# Fitting a helical minibinder to a minor tail protein

How can a helix grip a surface of strands and loops where greasy side chains, hydroxyl groups, charges and bare backbone lie side by side? Covering nonpolar atoms generally pays, but each polar group taken out of water needs a new partner. This site on a minor tail protein poses that problem for a 70-residue minibinder.

The target, possibly one domain of the full protein: MAVGRRFHSVTQRLTGAPVATGDTVVWRAPWPCRVTHIRAYRTGGAANAVNAKINSTNVLSANLTAGSSAFASGATDQTDDAGVGSGKMAAGDVLAFTVVSGDGTLLVLQADIEIDKDVTEL

The starting binder: SELVNVLQDLRENIPYFSDRQLRQLRRAVRRFLREIEQRIRRNGSEEDEEIREAAQELLRDIEQILRERS

Co-folded model of the target and the binder:
């Protein structure tokens, strides 16, 4: 058993400012990782409902309403298998921010990504 | 304010945005500036002035990056 081969994880935060309803691709994972949270903030307009997609699969199991006084945050379910809500990404998977509804003047989305780098692979 | 912090955080991230994302953001920030300037004329709060200033700085940065890439 290779105890301790995973000494650390790398956390990255991606930020985008999508405007139009629909999907905006923001990243392609260069190695396996997990989206742990989606965060959203808006100004103006009505409430924005947002999510994200890994390829074509929703990152959050329920859409997130963007905050207007602070970032709203939605956590993934962190299941072992890929699927709706899991946040799991394989190398080559595409992450997109999704604007489901609303018309905020400025909308900012963030994805927190946890990348388990095995030191021996680098 | 949280909005000022958001606008300042965007300035650090826009160098990594695509040209399409930058143009979309530029349009959104210009629209936001019109809205905040109207609010300032009605209300005149100091916080709104700080927000406007932060948005103007962001817009300047977006325009600079687009110029450098063209």
């Amino acid at each position: 058993m290779a105890v301790g081969r995973r000494f650390h994880s790398v956390t990255q935060r991606l930020t985008g400012a999508p405007v139009a309803t629909g999907d905006t691709v923001v990243w392609r994972a260069p190695w396996p990782c997990r989206v742990t949270h989606i965060r959203a903030y808006r100004t103006g307009g009505a409430a924005n409902a947002v999510n994200a997609k890994i390829n074509s699969t929703n990152v959050l199991s329920a859409n997130l309403t963007a905050g207007s006084s602070a970032f709203a945050s939605g956590a993934t379910d962190q299941t072992d298998d890929a699927g709706v809500g899991s946040g799991k990404m394989a190398a080559g998977d595409v992450l997109a921010f999704t604007v489901v509804s609303g018309d905020g003047t400025l909308l900012v989305l963030q994805a927190d990504i946890e990348i388990d780098k095995d030191v021996t692979e680098l | 304010s949280e909005l000022v912090n958001v606008l300042q955080d965007l300035r650090e991230n826009i160098p990594y945005f695509s040209d399409r994302q930058l143009r979309q953001l530029r349009r959104a920030v210009r629209r936001f500036l019109r809205e905040i300037e109207q609010r300032i004329r009605r209300n005149g709060s100091e916080e709104d002035e700080e927000i406007r200033e932060a948005a103007q700085e962001l817009l300047r940065d977006i325009e600079q990056i687009l110029r450098e890439r063209s």

All structures and binding outcomes here are computed, not measured. Each design is made from and compared with the reference, the best binder so far.

## The two helices facing the target

In the starting binder, V6 on helix 1 rests against target Y41, F71 and V108, while A28 on helix 2 grazes target V19, T105 and L106. Do V6->A and A28->N make a better binder?

Prediction: Yes, a far better one, and it becomes the reference. A6 keeps target F71, N28 meets target T105, and binder D9 and N13 gain hydrogen bonds to target T15. A smaller residue 6 may let helix 1 settle closer, though either substitution could be responsible.

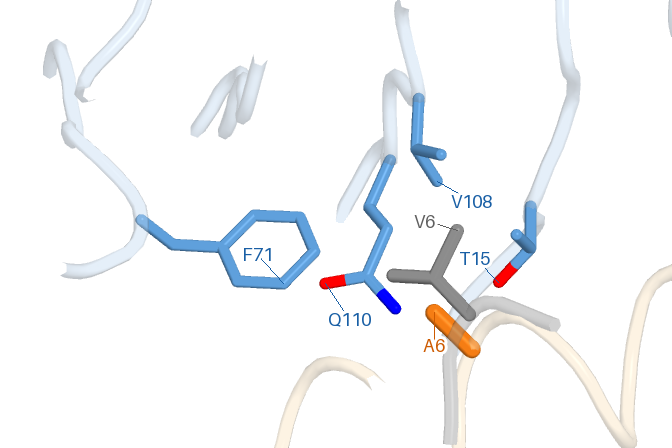
V6->A near target T15, F71, V108 and Q110, with the old binder overlaid on the new pose (old side chain gray, new orange, target residues blue). In every panel, a dashed line is a polar contact in that particular model; a bond that most other predictions lack is treated as absent in the text.

Binder E2 forms a salt bridge with target R39 and touches target F71. Binder N13 hydrogen-bonds to the target T15 backbone, and binder Q24 lies against target V19. With E2->V, N13->E and Q24->P, is modelled binding tighter, looser or the same?

Prediction: Looser. The salt bridge disappears, as do binder D9's hydrogen bond and binder F32's contact with target L106. Both the missing charge and a proline within a helix are plausible causes.

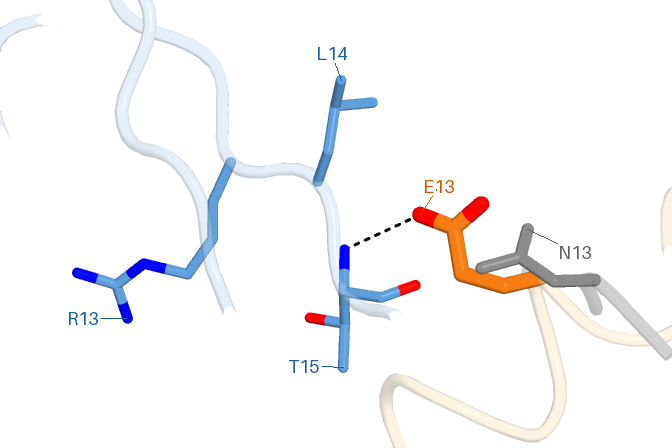
N13->E beside target R13, L14 and T15.

Binder Q21 only brushes target V19 and T24. Does Q21->D undermine what the reference does well?

Prediction: No, it keeps pace, but is not carried forward. D21 sits against target V19, and this peripheral position seems to tolerate a charge.

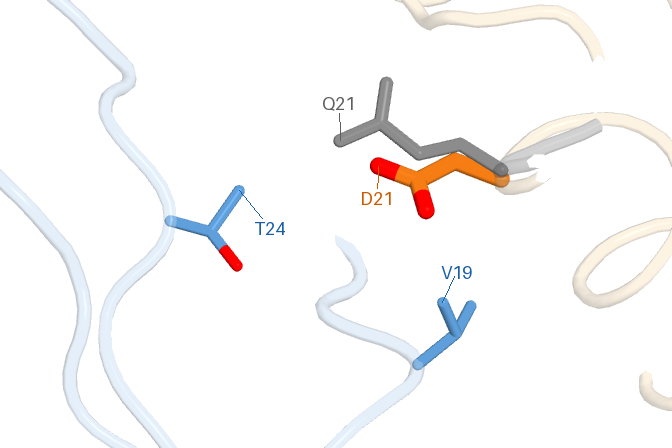
Q21->D beside target V19 and T24.

## Along helix 1

Binder E2 pairs with target R39 and leans on target F71. What is the expected binding verdict on E2->Y?

Prediction: Unfavorable, with much weaker binding. Y2 touches target R13, R39 and F71 and hydrogen-bonds to target R39 and Q110, while binder E35 loses its hydrogen bond to target T105. The added contacts apparently cannot make up for that bond and the charge pair.

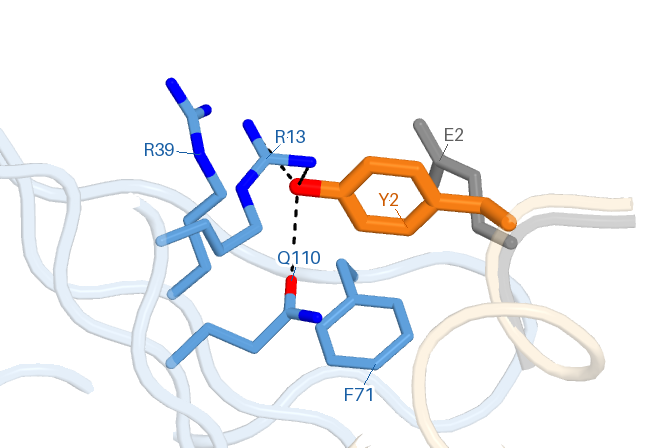
E2->Y among target R13, R39, F71 and Q110.

Binder A6 touches target F71, binder L10 covers target T15, G16 and A17, and binder N28 meets target T105. Do A6->E, L10->Q and N28->E improve the binder?

Prediction: No, they make it far worse. No reliable bound arrangement emerges. Burying polar groups where nonpolar ones sat is a likely cost, but the three effects cannot be separated.

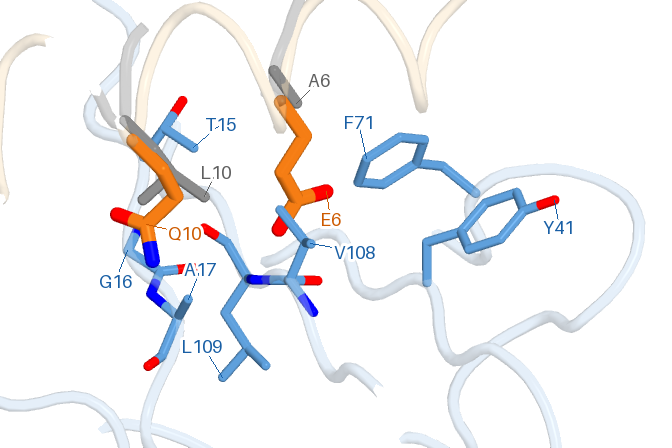
A6->E and L10->Q overlaid on the reference pose, with target T15, G16, A17, Y41, F71, V108 and L109.

Binder D9 both touches and hydrogen-bonds to target T15. Should we expect tighter, looser or unchanged binding from D9->K?

Prediction: Looser. K9 keeps the contact without the hydrogen bond. A carboxylate can accept a bond from threonine's hydroxyl and lysine's charged amine cannot, which probably accounts for the loss.

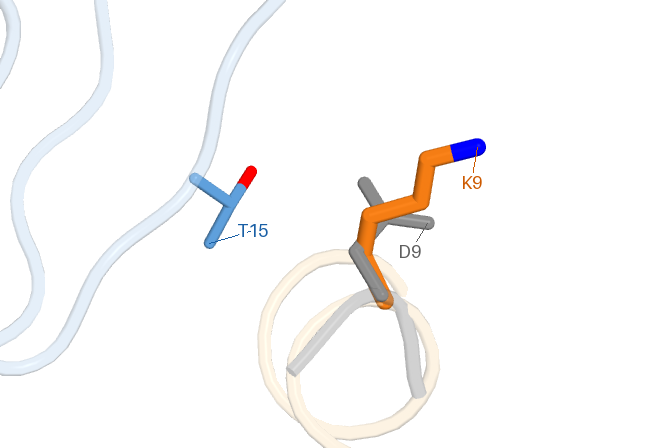
D9->K beside target T15.

Binder L3 rests on target Y41, and binder L25 on target V19. Do L3->K and L25->M undercut the reference?

Prediction: Yes, severely. The binder can no longer be placed with confidence. Methionine resembles leucine, so the new charge at position 3 is the likelier cause, though neither is tested alone.

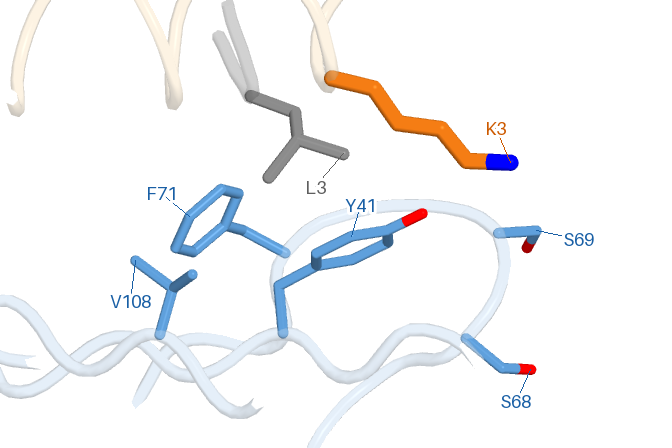
L3->K near target Y41, S68, S69, F71 and V108.

## The binder's loop and its flanking helices

Binder F17, in the loop after helix 1, has no steady contact with the target in the reference. What is the computed verdict on F17->Y?

Prediction: Favorable, with stronger binding, and this design becomes the reference. Y17 hydrogen-bonds to the backbone of target A17. Tyrosine adds only a hydroxyl, so that bond is the likely source of the gain.

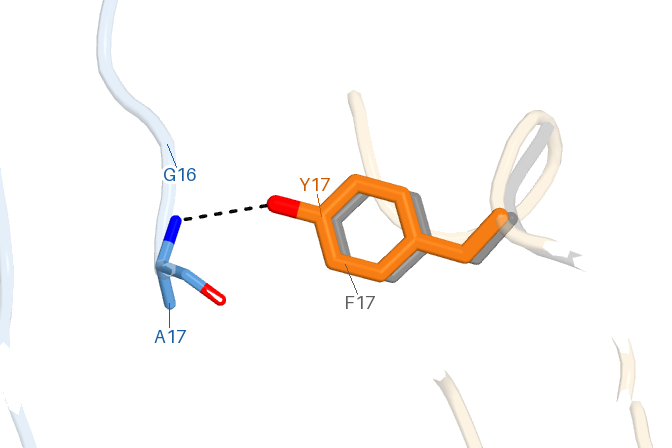
F17->Y beside target G16 and A17.

On helix 2, binder L25 contacts target V19 and binder R31 contacts target T105. Do L25->F and R31->L make a better binder?

Prediction: No, a worse one. F25 spreads over target A17, V19 and L106, and L31 still meets target T105. These contacts do not explain the decline.

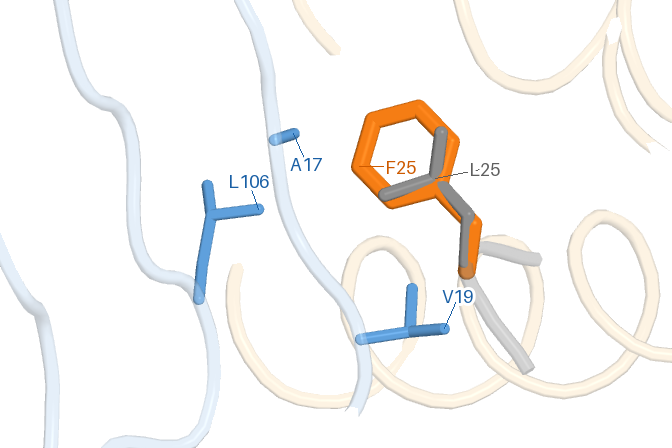
L25->F among target A17, V19 and L106.

Binder A6 sits against target F71, while binder L10 lies across target T15, G16, A17 and V108. Is predicted binding tighter, looser or the same after A6->G and L10->R?

Prediction: Much looser. The model finds no dependable placement. Glycine may destabilize the helix, and arginine probably brings a bulky charge into a spot suited to leucine.

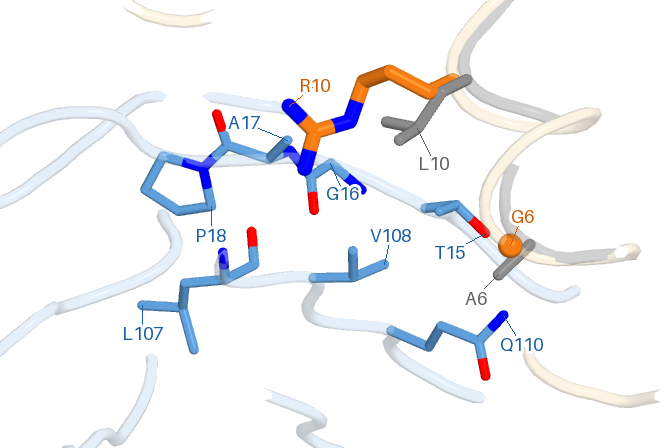
L10->R and A6->G overlaid on the reference pose, with target T15, G16, A17, P18, L107, V108 and Q110.

Binder A6 touches target F71, binder N13 bonds to the target T15 backbone, and binder E53, on helix 3, makes no lasting contact. Do A6->V, N13->P and E53->Q undermine the reference?

Prediction: Yes, badly. V6 reaches target F71 and V108, P13 hardly meets target T15, Q53 stays uninvolved, and binder D9 loses its hydrogen bond. Proline may distort helix 1, or valine may shift it: the starting binder also has V6 and lacks D9's bond.

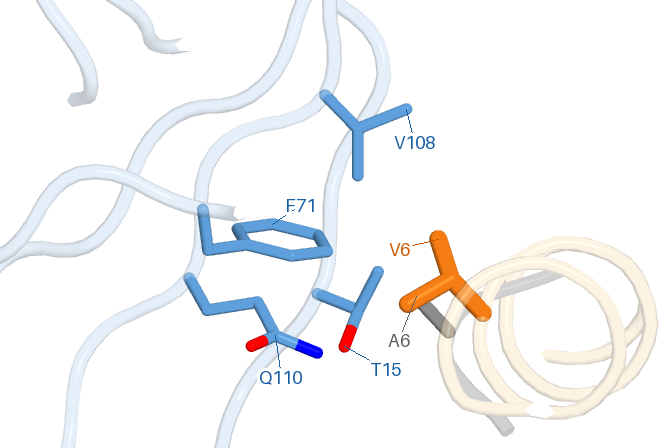
A6->V near target T15, F71, V108 and Q110.

## Around target R39 and T43

Binder E2 still pairs with target R39, next to target F71. What is the expected verdict on E2->K?

Prediction: Unfavorable, with weaker binding. K2 keeps the contact with target F71 but puts a positive charge near target R39, presumably turning attraction into repulsion.

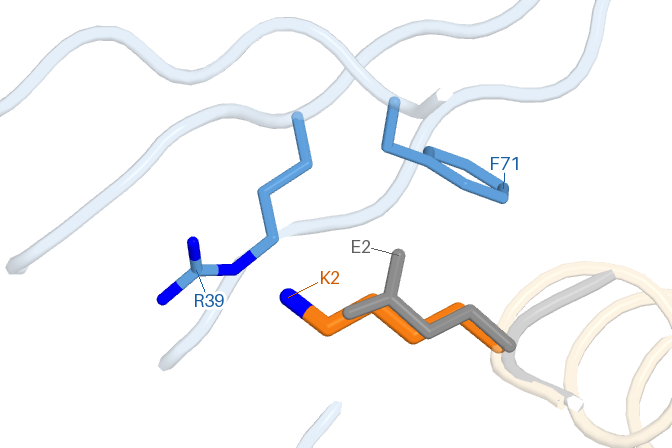
E2->K beside target R39 and F71.

Binder F32 lies against target T43 and L106. Does F32->H improve the binder?

Prediction: No, it is about the same, and the reference keeps F32. H32 touches the same residues, suggesting that a smaller, more polar ring can do this job.

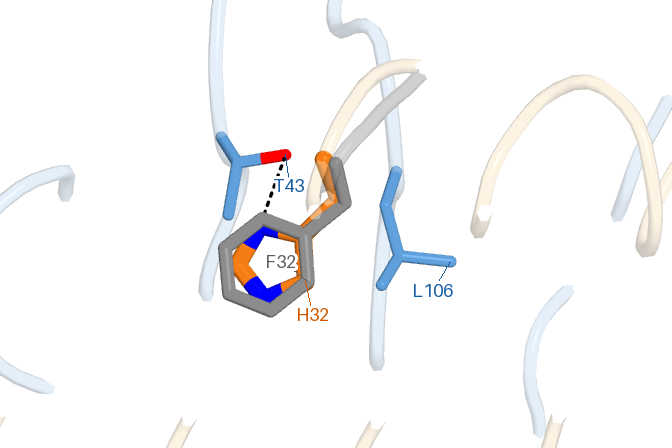
F32->H beside target T43 and L106.

Binder Q21 and Q24 both touch target V19, while binder E2 engages target R39 and F71. Do E2->Y, Q21->I and Q24->W leave modelled binding tighter, looser or unchanged?

Prediction: Far looser. No trustworthy complex forms. E2->Y is very costly alone and may explain much of this, leaving the other two substitutions hard to judge.

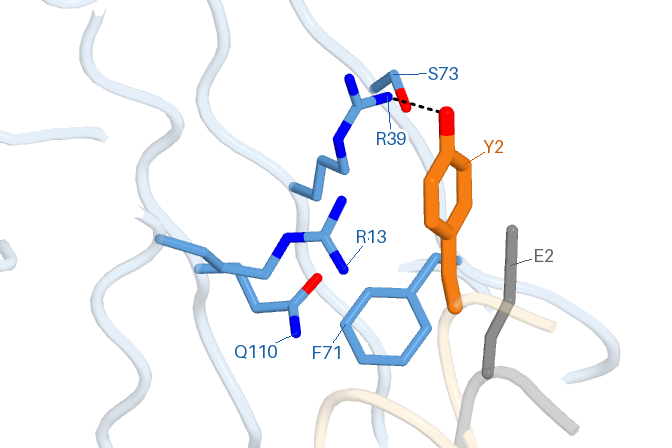
E2->Y near target R13, R39, F71, S73 and Q110.

## Around target T15, V19 and T105

Binder L10 covers target T15, G16, A17 and V108, and binder Q24 meets target V19. Do L10->Y and Q24->K erode what the reference does well?

Prediction: Yes, greatly. The binder's position becomes uncertain. Tyrosine may be too large or polar for leucine's place, although the lysine could contribute.

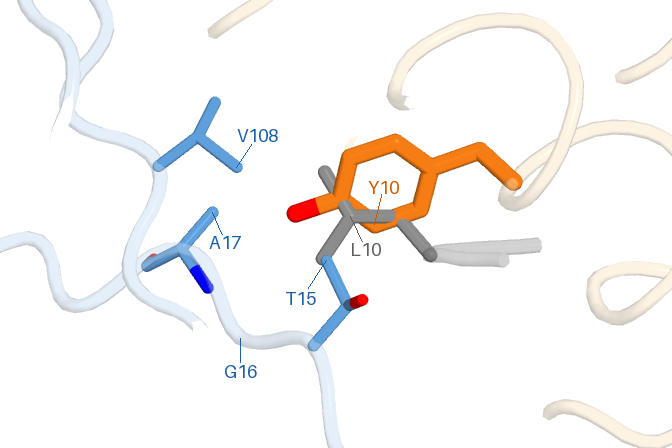
L10->Y among target T15, G16, A17 and V108.

Binder N13 bonds to the target T15 backbone, while binder Q24 and R31 rest on target V19 and T105, respectively. What is the computed verdict on N13->V, Q24->M and R31->G?

Prediction: Favorable, with stronger binding, and all three enter the reference. M24 lies against target V19, while V13 and G31 only skim their former partners. Methionine may suit the nonpolar valine better than glutamine does, but no design isolates it.

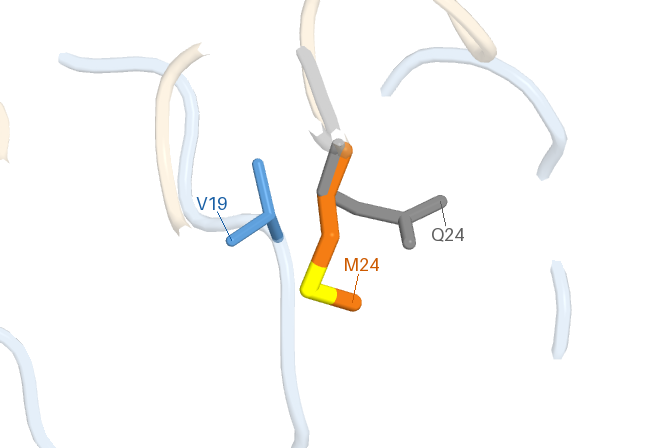
Q24->M beside target V19.

Binder Y17 bonds to the target A17 backbone, binder Q21 touches target V19, and binder E35 grazes target T43, G44 and T105. Do Y17->S, Q21->F and E35->L make a better binder?

Prediction: No, a far worse one. S17 loses steady contact, F21 meets target A17 and V19, and L35 remains marginal. Serine is probably too short to make tyrosine's bond, though the other substitutions may add to the loss.

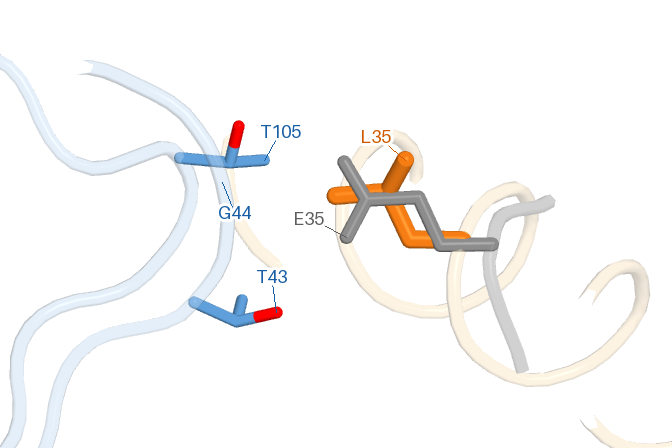
E35->L near target T43, G44 and T105.

## What this target wants

The best design carries V6->A, N13->V, F17->Y, Q24->M, A28->N and R31->G. Its interface is modelled with confidence, and it is predicted to bind far better than the starting binder.

Its sequence: SELVNALQDLREVIPYYSDRQLRMLRRNVRGFLREIEQRIRRNGSEEDEEIREAAQELLRDIEQILRERS

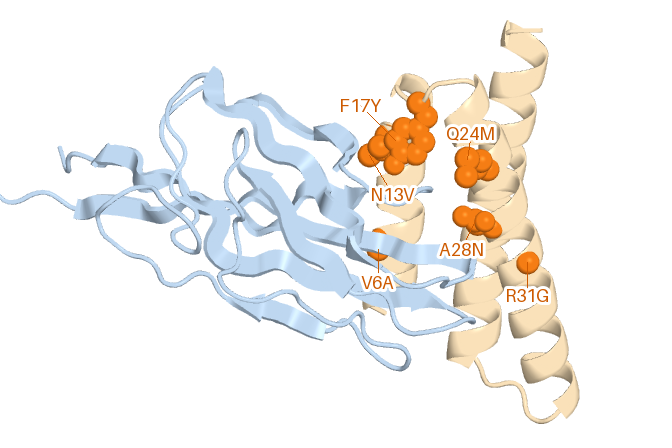
The final complex, with the target pale blue, the binder pale orange and side chains that differ from the start as orange spheres.

The predictions favor three polar anchors on the binder, each supported by single substitutions: glutamate at 2 for target R39, aspartate at 9 for target T15, and tyrosine at 17 for the target A17 backbone. Binder N13's hydrogen bond appears dispensable.

Between the anchors, they favor nonpolar side chains of modest size: leucine at 3 on target Y41, alanine at 6 on target F71, and leucine at 10 across target T15 to A17. This evidence comes from combined substitutions, so it is less certain.

On helix 2, binder Q21, M24 and L25 gather around target V19, with aspartate tolerated at 21. Binder N28 hydrogen-bonds to the target T105 backbone in the final model, and either phenylalanine or histidine at 32 covers target T43 and L106.

The predictions disfavor removing the negative charge at binder position 2 or reversing it at 9. Designs with helical prolines, charges at 3 or 6, or polar or bulky residues at 10 also fare poorly. Extra contacts alone, as tyrosine at 2 shows, do not ensure stronger predicted binding.